The target was the LPS export ABC transporter periplasmic protein LptC from an unclassified Flavobacterium.

Target sequence: MNSKAIFRTLGLMTIALVLFSCKKTVKEQDSDLIEITDAVIVPQEFSYKYSKNKDEISLFFTRSGDSLIGKLEYHLNEKDQNIGTIKGIIKNDVLIADYDFMSEGIKSTRQVVFKMEDDSLLEGYGDVIEKDGKVVFADPNQLKYNEDFKLNLVK

Starting binder sequence: MSSQEKVIEALEELIEYLEKKKKKYPKSSIVKEFLKVTEEQREVFKKGEVTKEDIEELKDILSMYSFGFMDAAGQRILAALFKRLSKL

Structure prediction before any mutation:
């Protein structure tokens, strides 16, 4: 049980209710406890990391419903880094996003895909094409997923 | 030029890109290994008609070494290589 989370959630209950839903007023049973609408409108933060042999990959994102925005960084040993932002969606446990990044001082963009499995992310790979100046997957529904660079949830 | 010869040409472009990266990052094991396996794949494609398994192995190698790690120039070289592979 995480008392810190409960403590913050109850900071002040009055609530202008957040808009999602009407979770009814069931809540006088707990004295002061305000009905908390579901997390539909509360952004959730996630952090995933791969780390092996001085290579690191980190993905941090905030999820709001099916939308996500975050940061993706590839820090490979003895090589230049790729550092940038992602923006996209989560659909059927698959993150599909545009990755806008810097590498060796040059901006680039490509599509990235990650499959969510339990507490891990696997990056997708497959045939790529260039479309409108961006490298994207020819078919994001026909990807293989990379077990060698599994990113694990950081608690 | 045949479809297979176009793949070999794209592999040569990738090799040139990786040679420049190796010169700039001489201690990077991923650059060194990617160059080595790419050269080996060029030789596979030069020896004669390739099999479906040869094509899939090249695609797996490209995916293992490249998608999270390459800059804009490398990504365009990869996209061209995948396009040429799709025509085999």
């Amino acid at each position: 049980m995480n008392s810190k989370a409960i403590f913050r959630t109850l900071g002040l209950m009055t609530i202008a209710l957040v808009l999602f839903s009407c979770k009814k007023t069931v809540k006088e049973q707990d004295s002061d406890l305000i009905e908390i609408t579901d997390a539909v409108i509360v952004p959730q933060e996630f952090s995933y990391k791969y780390s092996k042999n001085k290579d690191e990959i980190s993905l941090f994102f905030t999820r709001s419903g099916d939308s996500l925005i975050g940061k993706l960084e590839y820090h490979l040993n003895e090589k230049d880094q790729n550092i940038g932002t992602i923006k996209g969606i989560i659909k059927n446990d698959v993150l599909i996003a545009d990755y806008d990044f810097m590498s060796e001082g040059i901006k680039s963009t490509r599509q990235v895909v990650f499959k969510m499995e339990d507490d891990s992310l696997l990056e997708g790979y497959g045939d790529v094409i260039e479309k409108d100046g961006k490298v994207v997957f020819a078919d994001p529904n026909q990807l293989k997923y990379n077990e060698d660079f599994k990113l694990n949830l950081v608690k | 030029m045949s479809s297979q010869e176009k793949v070999i040409e794209a592999l040569e472009e990738l090799i040139e890109y990786l040679e420049k990266k190796k010169k700039k990052y001489p201690k990077s094991s991923i650059v060194k290994e990617f160059l080595k396996v790419t050269e080996e794949q060029r030789e596979v494609f030069k020896k004669g008609e390739v099999t479906k398994e040869d094509i899939e192995e090249l695609k797996d190698i490209l995916s293992m070494y490249s998608f999270g790690f390459m800059d804009a120039a490398g990504q365009r070289i990869l996209a061209a290589l995948f396009k040429r592979l799709s025509k085999l």

All structures and mutational effects described here were computed, and none was measured experimentally.

The first mutant, F67I+F69M, altered a binder loop in which Phe67 made a backbone hydrogen bond to target Arg110, while Phe69 lay against target Leu76 and bonded through its backbone to Lys79. Predicted binding was stronger, and this mutant became the template for further changes. Ile67 packed against target Glu123, and Met69 added packing on Lys79 to the backbone bond. Slimmer hydrophobic side chains may have fitted better than rings, although the two contributions could not be separated.

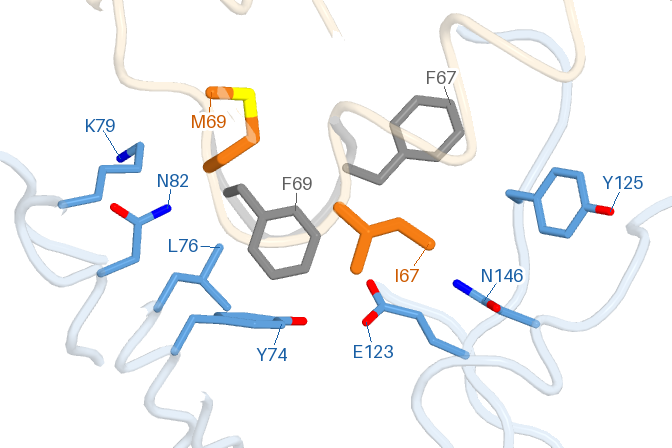
F67I+F69M near target Leu76, Lys79 and Glu123, with old side chains in gray, new ones in orange and target residues in blue. Each close-up shows one of several predicted models, with close polar atoms joined by dashes; a bond that most other predictions lack is treated as absent in the text.

D60I+F82W replaced binder Asp60, a helix 3 residue salt-bridged to target Lys144, and Phe82, which rested on target Asp127 and Val128 from helix 4. Predicted affinity fell sharply. Ile60 only grazed target Tyr125, and although Trp82 extended to Gly126, binder Met69 lost its backbone bond. Removing the charge pair and enlarging the ring could each have been costly.

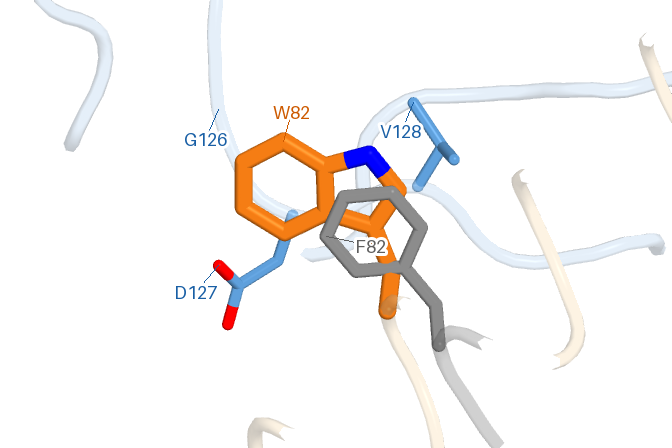
F82W beside target Gly126, Asp127 and Val128.

Y25R+G68L changed two binder loop residues. Tyr25 lay across target Glu78, Lys79 and Asp80 and hydrogen-bonded to Glu104, while the Gly68 backbone bonded to target Asn82. The pair was predicted to be very harmful. No reliable binding arrangement emerged, so contacts could not explain the result, though leucine may have strained a loop shaped around glycine.

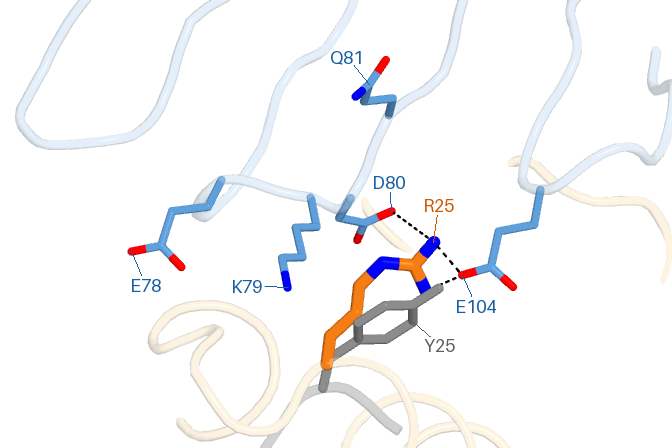
Y25R with target Glu78, Lys79, Asp80 and Glu104.

In K24R+F82I, the mutations fell on binder Lys24, salt-bridged from helix 1 to target Glu104, and Phe82, seated on target Asp127 and Val128. Predicted binding was much weaker. Arg24 preserved the salt bridge, but Ile82 scarcely reached Val128, and binder Gln75 lost its contacts with target Phe101 and Ser108. The shorter side chain at position 82 probably left helix 4 poorly supported.

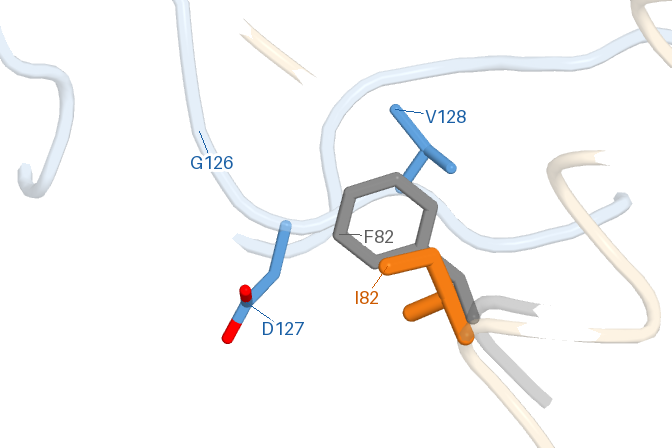
F82I next to target Gly126, Asp127 and Val128.

Y25R+I30Y removed the binder tyrosine spanning target Glu78 to Asp80, together with Ile30 of helix 2, which touched target Leu76. This was predicted to destabilize the complex greatly. Arg25 still covered that stretch and paired with Asp80, but had no bond to Glu104, and Tyr30 found no lasting partner. The new salt bridge apparently could not offset the losses, which included binder Val31 packing on target Lys79.

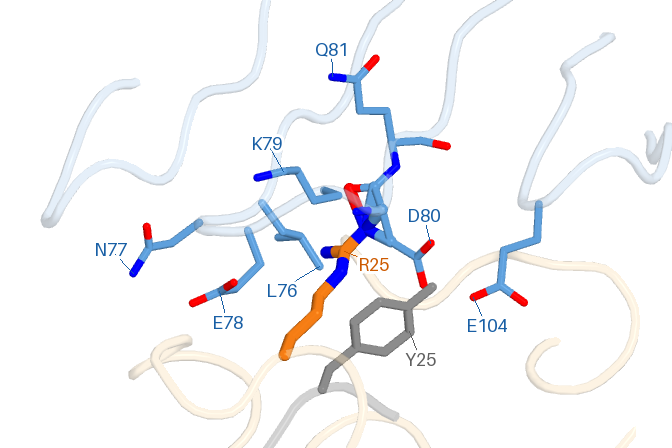
Y25R among target Leu76, Glu78, Lys79, Asp80 and Glu104.

K24M+Y25F concerned neighboring binder residues that both engaged target Glu104, Lys24 by a salt bridge and Tyr25 by a hydrogen bond. Predicted binding was greatly reduced. Met24 hardly touched Glu104, and Phe25 packed only on target Lys79 and Asp80. With neither a positive charge nor a hydroxyl on offer, the glutamate was probably left poorly satisfied.

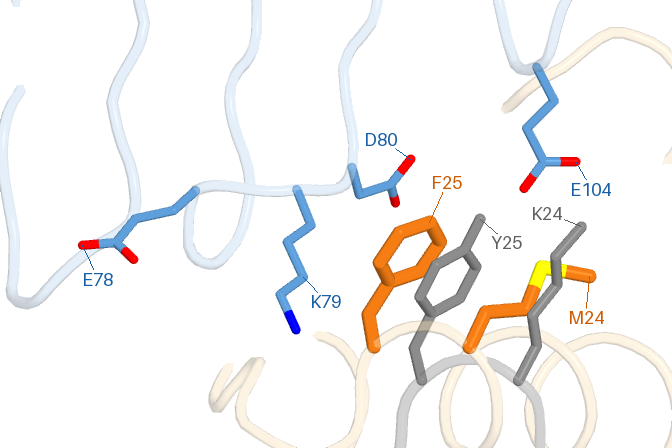
K24M+Y25F facing target Lys79, Asp80 and Glu104.

The mutant Y25H+D60E exchanged the binder tyrosine at target Glu78 to Asp80 and Glu104, and lengthened the aspartate paired with target Lys144. A large fall in affinity was predicted. Yet His25 hydrogen-bonded to both Asp80 and Glu104, and Glu60 kept the salt bridge while bonding to target Tyr125. These contacts explained little, although histidine no longer packed on Glu78 or Glu104, suggesting that hydrogen bonds alone could not replace the tyrosine.

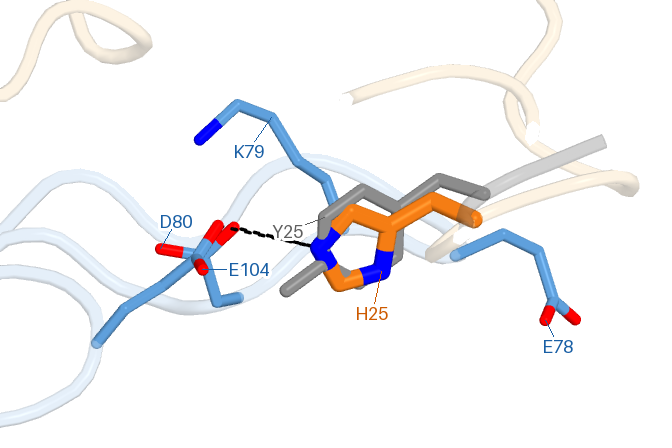
Y25H alongside target Glu78, Lys79, Asp80 and Glu104.

Y25K+Q75A combined loss of the same tyrosine with truncation of binder Gln75, which packed from helix 4 on target Phe101, Arg110 and Val135 and hydrogen-bonded to Ser108. Predicted binding was far weaker. Lys25 touched Lys79 and Asp80 without forming a salt bridge, and Ala75 retained only Val135. Binder Val31 and Met69 also lost contacts with target Lys79, so the hold on that loop seemed to have loosened.

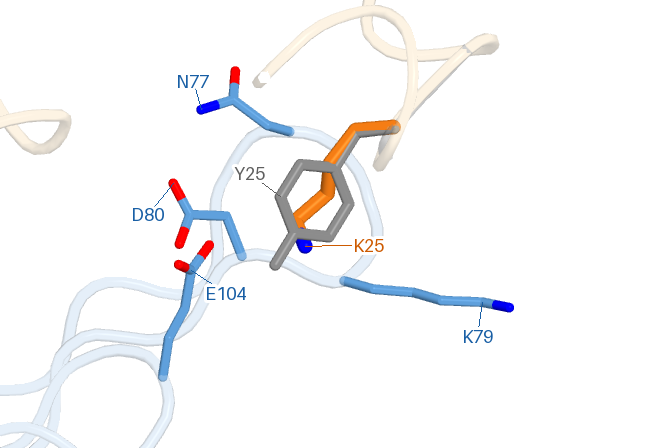
Y25K near target Asn77, Lys79, Asp80 and Glu104, with the old binder laid onto the new pose.

K21R+F82N altered binder Lys21, another helix 1 partner of target Glu104, and the phenylalanine on target Asp127 and Val128. The combination was predicted to be highly harmful. The binder could not be placed with confidence, leaving no contacts to interpret. Since arginine conserved the charge, replacing a hydrophobic ring with a small amide seemed the likelier cause.

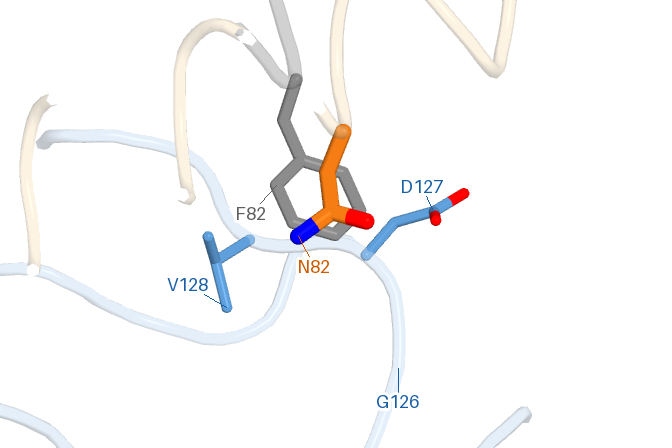
F82N with target Gly126, Asp127 and Val128.

Both mutations in D60E+M64Y lay in binder helix 3, where Asp60 paired with target Lys144 and Met64 rested on target Tyr125. Predicted affinity fell. Glu60 maintained the salt bridge without packing on the lysine, and Tyr64 contacted target Phe149 instead of Tyr125. Flexible methionine may have suited this spot better than a rigid ring.

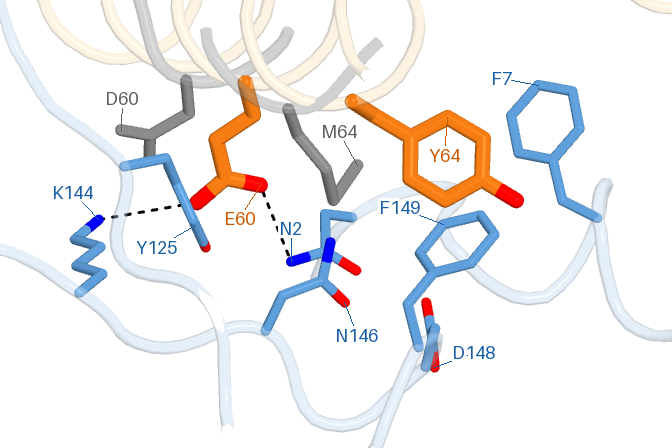
D60E+M64Y near target Tyr125, Lys144 and Phe149.

V31A+F82W shortened binder Val31, which met target Lys79 from helix 2, and enlarged the ring lying on target Asp127 and Val128. It was predicted to destabilize the complex severely. Ala31 made no persistent contact, Trp82 touched Gly126 and Asp127 but not Val128, and binder Lys59 lost its salt bridge to Asp127. Both tryptophan mutants had disturbed Lys59, hinting that the larger ring crowded this site.

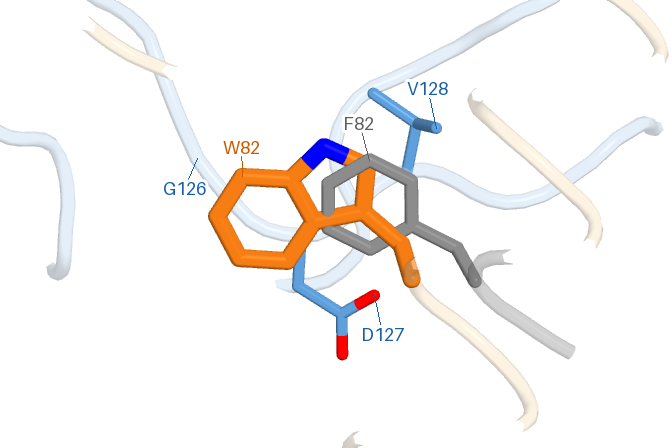
F82W against target Gly126, Asp127 and Val128.

S63N+Q75N involved binder Ser63, which packed from helix 3 on target Tyr125 and Gly126 and hydrogen-bonded to the Gly126 backbone, and Gln75, which reached target Phe101, Ser108, Arg110 and Val135. Predicted binding was essentially unchanged, and the template was retained. Asn63 kept the packing without the hydrogen bond, and Asn75 touched only Val135. Neither original hydrogen bond therefore appeared indispensable.

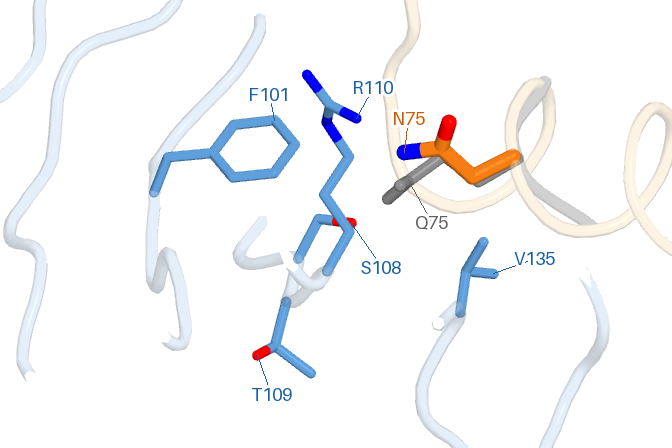
Q75N with target Phe101, Ser108, Arg110 and Val135.

S63I+M69E changed that serine at target Tyr125 and Gly126 along with binder Met69, which lay on target Lys79. Predicted binding was reduced by a wide margin. Ile63 kept the packing and Glu69 gained a salt bridge to Lys79, but binder Ile67 lost contact with target Glu123. A branched residue may have fitted poorly at position 63, or shedding water from the glutamate may have cost more than its charge pair returned.

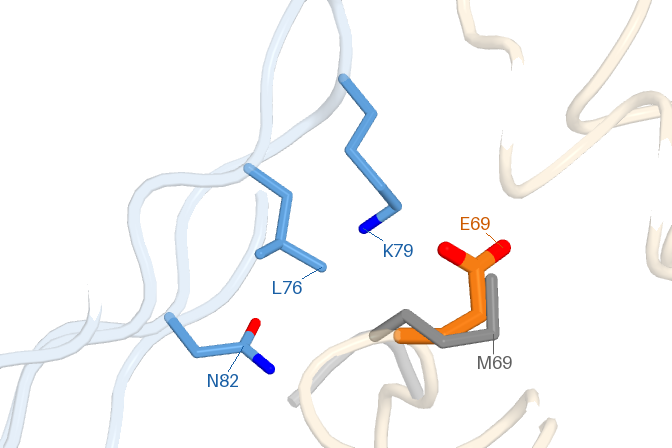
M69E beside target Leu76, Lys79 and Asn82.

Y25T+M64I placed β-branched residues where binder Tyr25 had covered target Glu78 to Asp80 and Glu104, and where Met64 had touched target Tyr125. Predicted affinity dropped steeply. Thr25 merely brushed Asp80, and Ile64 grazed target Asn146 and Phe149. Binder Lys27, Ser28 and Val31 also lost their packing on Glu78 or Lys79, consistent with the tyrosine supporting its neighbors.

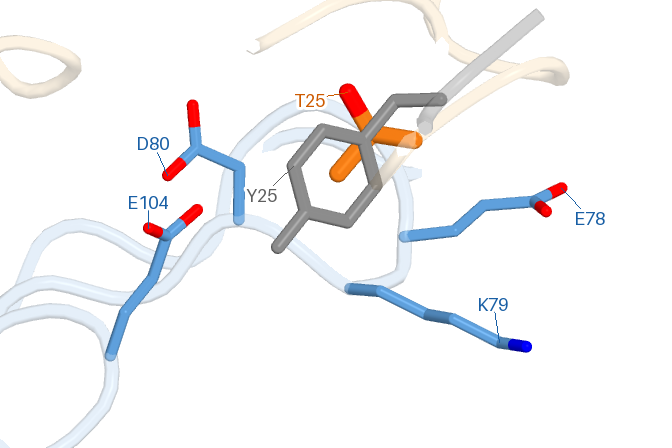
Y25T opposite target Glu78, Lys79, Asp80 and Glu104.

M70L+R76K modified binder Met70, a loop residue whose backbone bonded to target Asn82, and Arg76 of helix 4, in marginal contact with target Glu130. Predicted binding was improved, and the mutant became the new template. Leu70 kept the backbone bond, Lys76 had no consistent partner, and binder Gln75 lost its bond to target Ser108. The contacts did not account for the gain, though leucine might have steadied the binder loop.

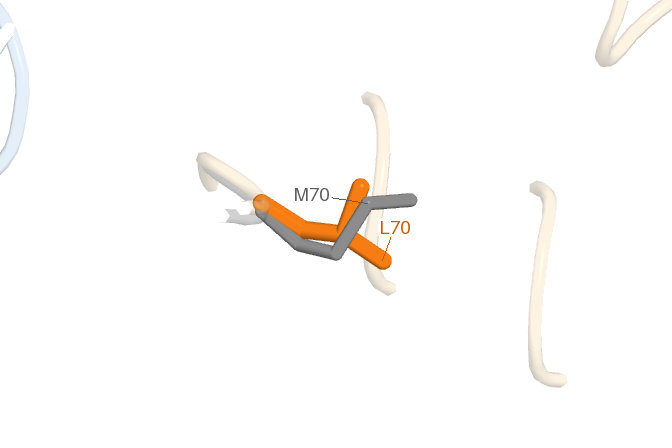
M70L, with no target residue close enough to be drawn.

On this template, Y25S+I67N replaced the binder tyrosine at target Glu78 to Asp80 and Glu104, and the isoleucine packed on target Glu123 and Tyr125. Weaker binding was predicted. The binder shifted, with Ser25 hydrogen-bonding to Asp80 and the Leu76 backbone, and Asn67 bonding through its backbone to target Arg110 while still touching Glu123. These bonds apparently did not compensate for lost packing on Glu78 and Tyr125, or for the broken salt bridge between binder Lys21 and Glu104.

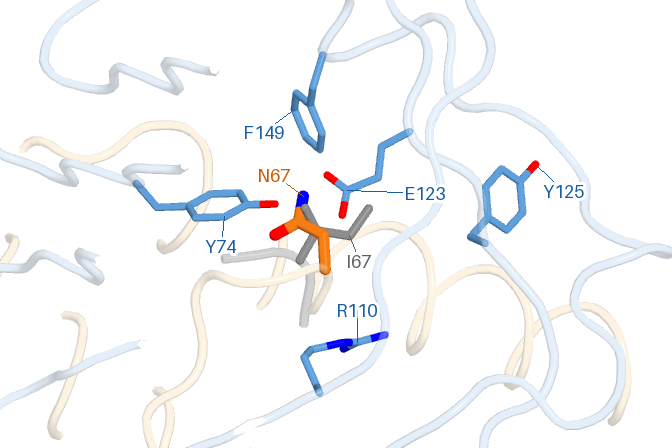
I67N among target Arg110, Glu123 and Tyr125.

M64K+A72D introduced charges at binder Met64, which lay on target Tyr125, and Ala72 of helix 4, which skimmed target Ile106, Lys107 and Ser108. The pair was predicted to be harmful. Asp72 packed and made a backbone bond at Ser108, and binder Lys76 paired with target Glu130, but Lys64 only grazed target Asp148. As with the other replacements of Met64, the lost packing on Tyr125 was a plausible cost.

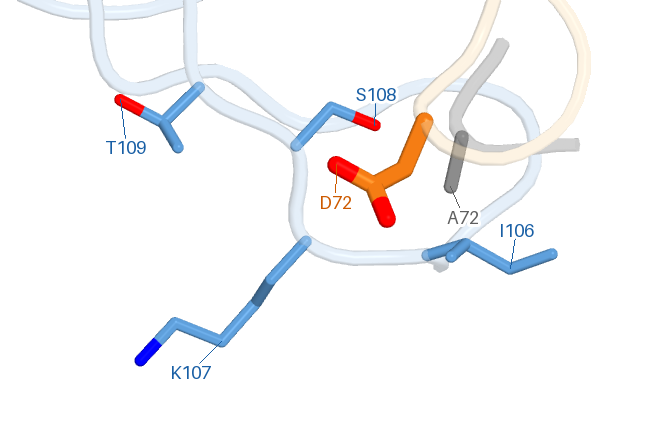
A72D next to target Ile106, Lys107 and Ser108.

The best design overall was F67I+F69M+M70L+R76K, which had a confidently modelled interface and much stronger predicted binding than the starting binder.

Final binder sequence: MSSQEKVIEALEELIEYLEKKKKKYPKSSIVKEFLKVTEEQREVFKKGEVTKEDIEELKDILSMYSIGMLDAAGQKILAALFKRLSKL

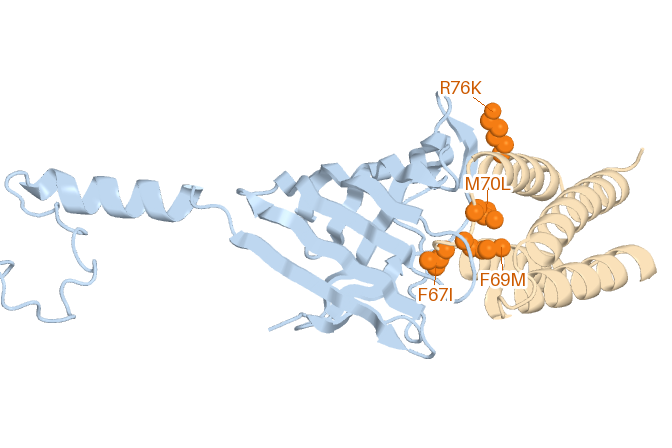
The whole final complex, with the target in pale blue, the binder in pale orange and side chains differing from the start as orange spheres.

The predictions favored a binder with tyrosine at position 25, covering target Glu78 to Asp80 and bonding to Glu104, supported by positive charges at positions 21 and 24 and valine at 31. They also favored phenylalanine at position 82 on target Asp127 and Val128, methionine at 64 on Tyr125, and Lys59 and Asp60 paired with target Asp127 and Lys144. The central binder loop did best with aliphatic Ile67, Met69 and Leu70 around Gly68, and with backbone bonds to target Lys79 and Asn82. Positions 63 and 75 together tolerated asparagine.

Because mutations came in pairs, individual effects remained inferences. Even so, every mutant that replaced Tyr25, Asp60, Met64 or Phe82 had weaker predicted binding. The predictions thus argued against resizing the two aromatic anchors, leaving target Glu104 without partners, or trading close packing for extra salt bridges and hydrogen bonds.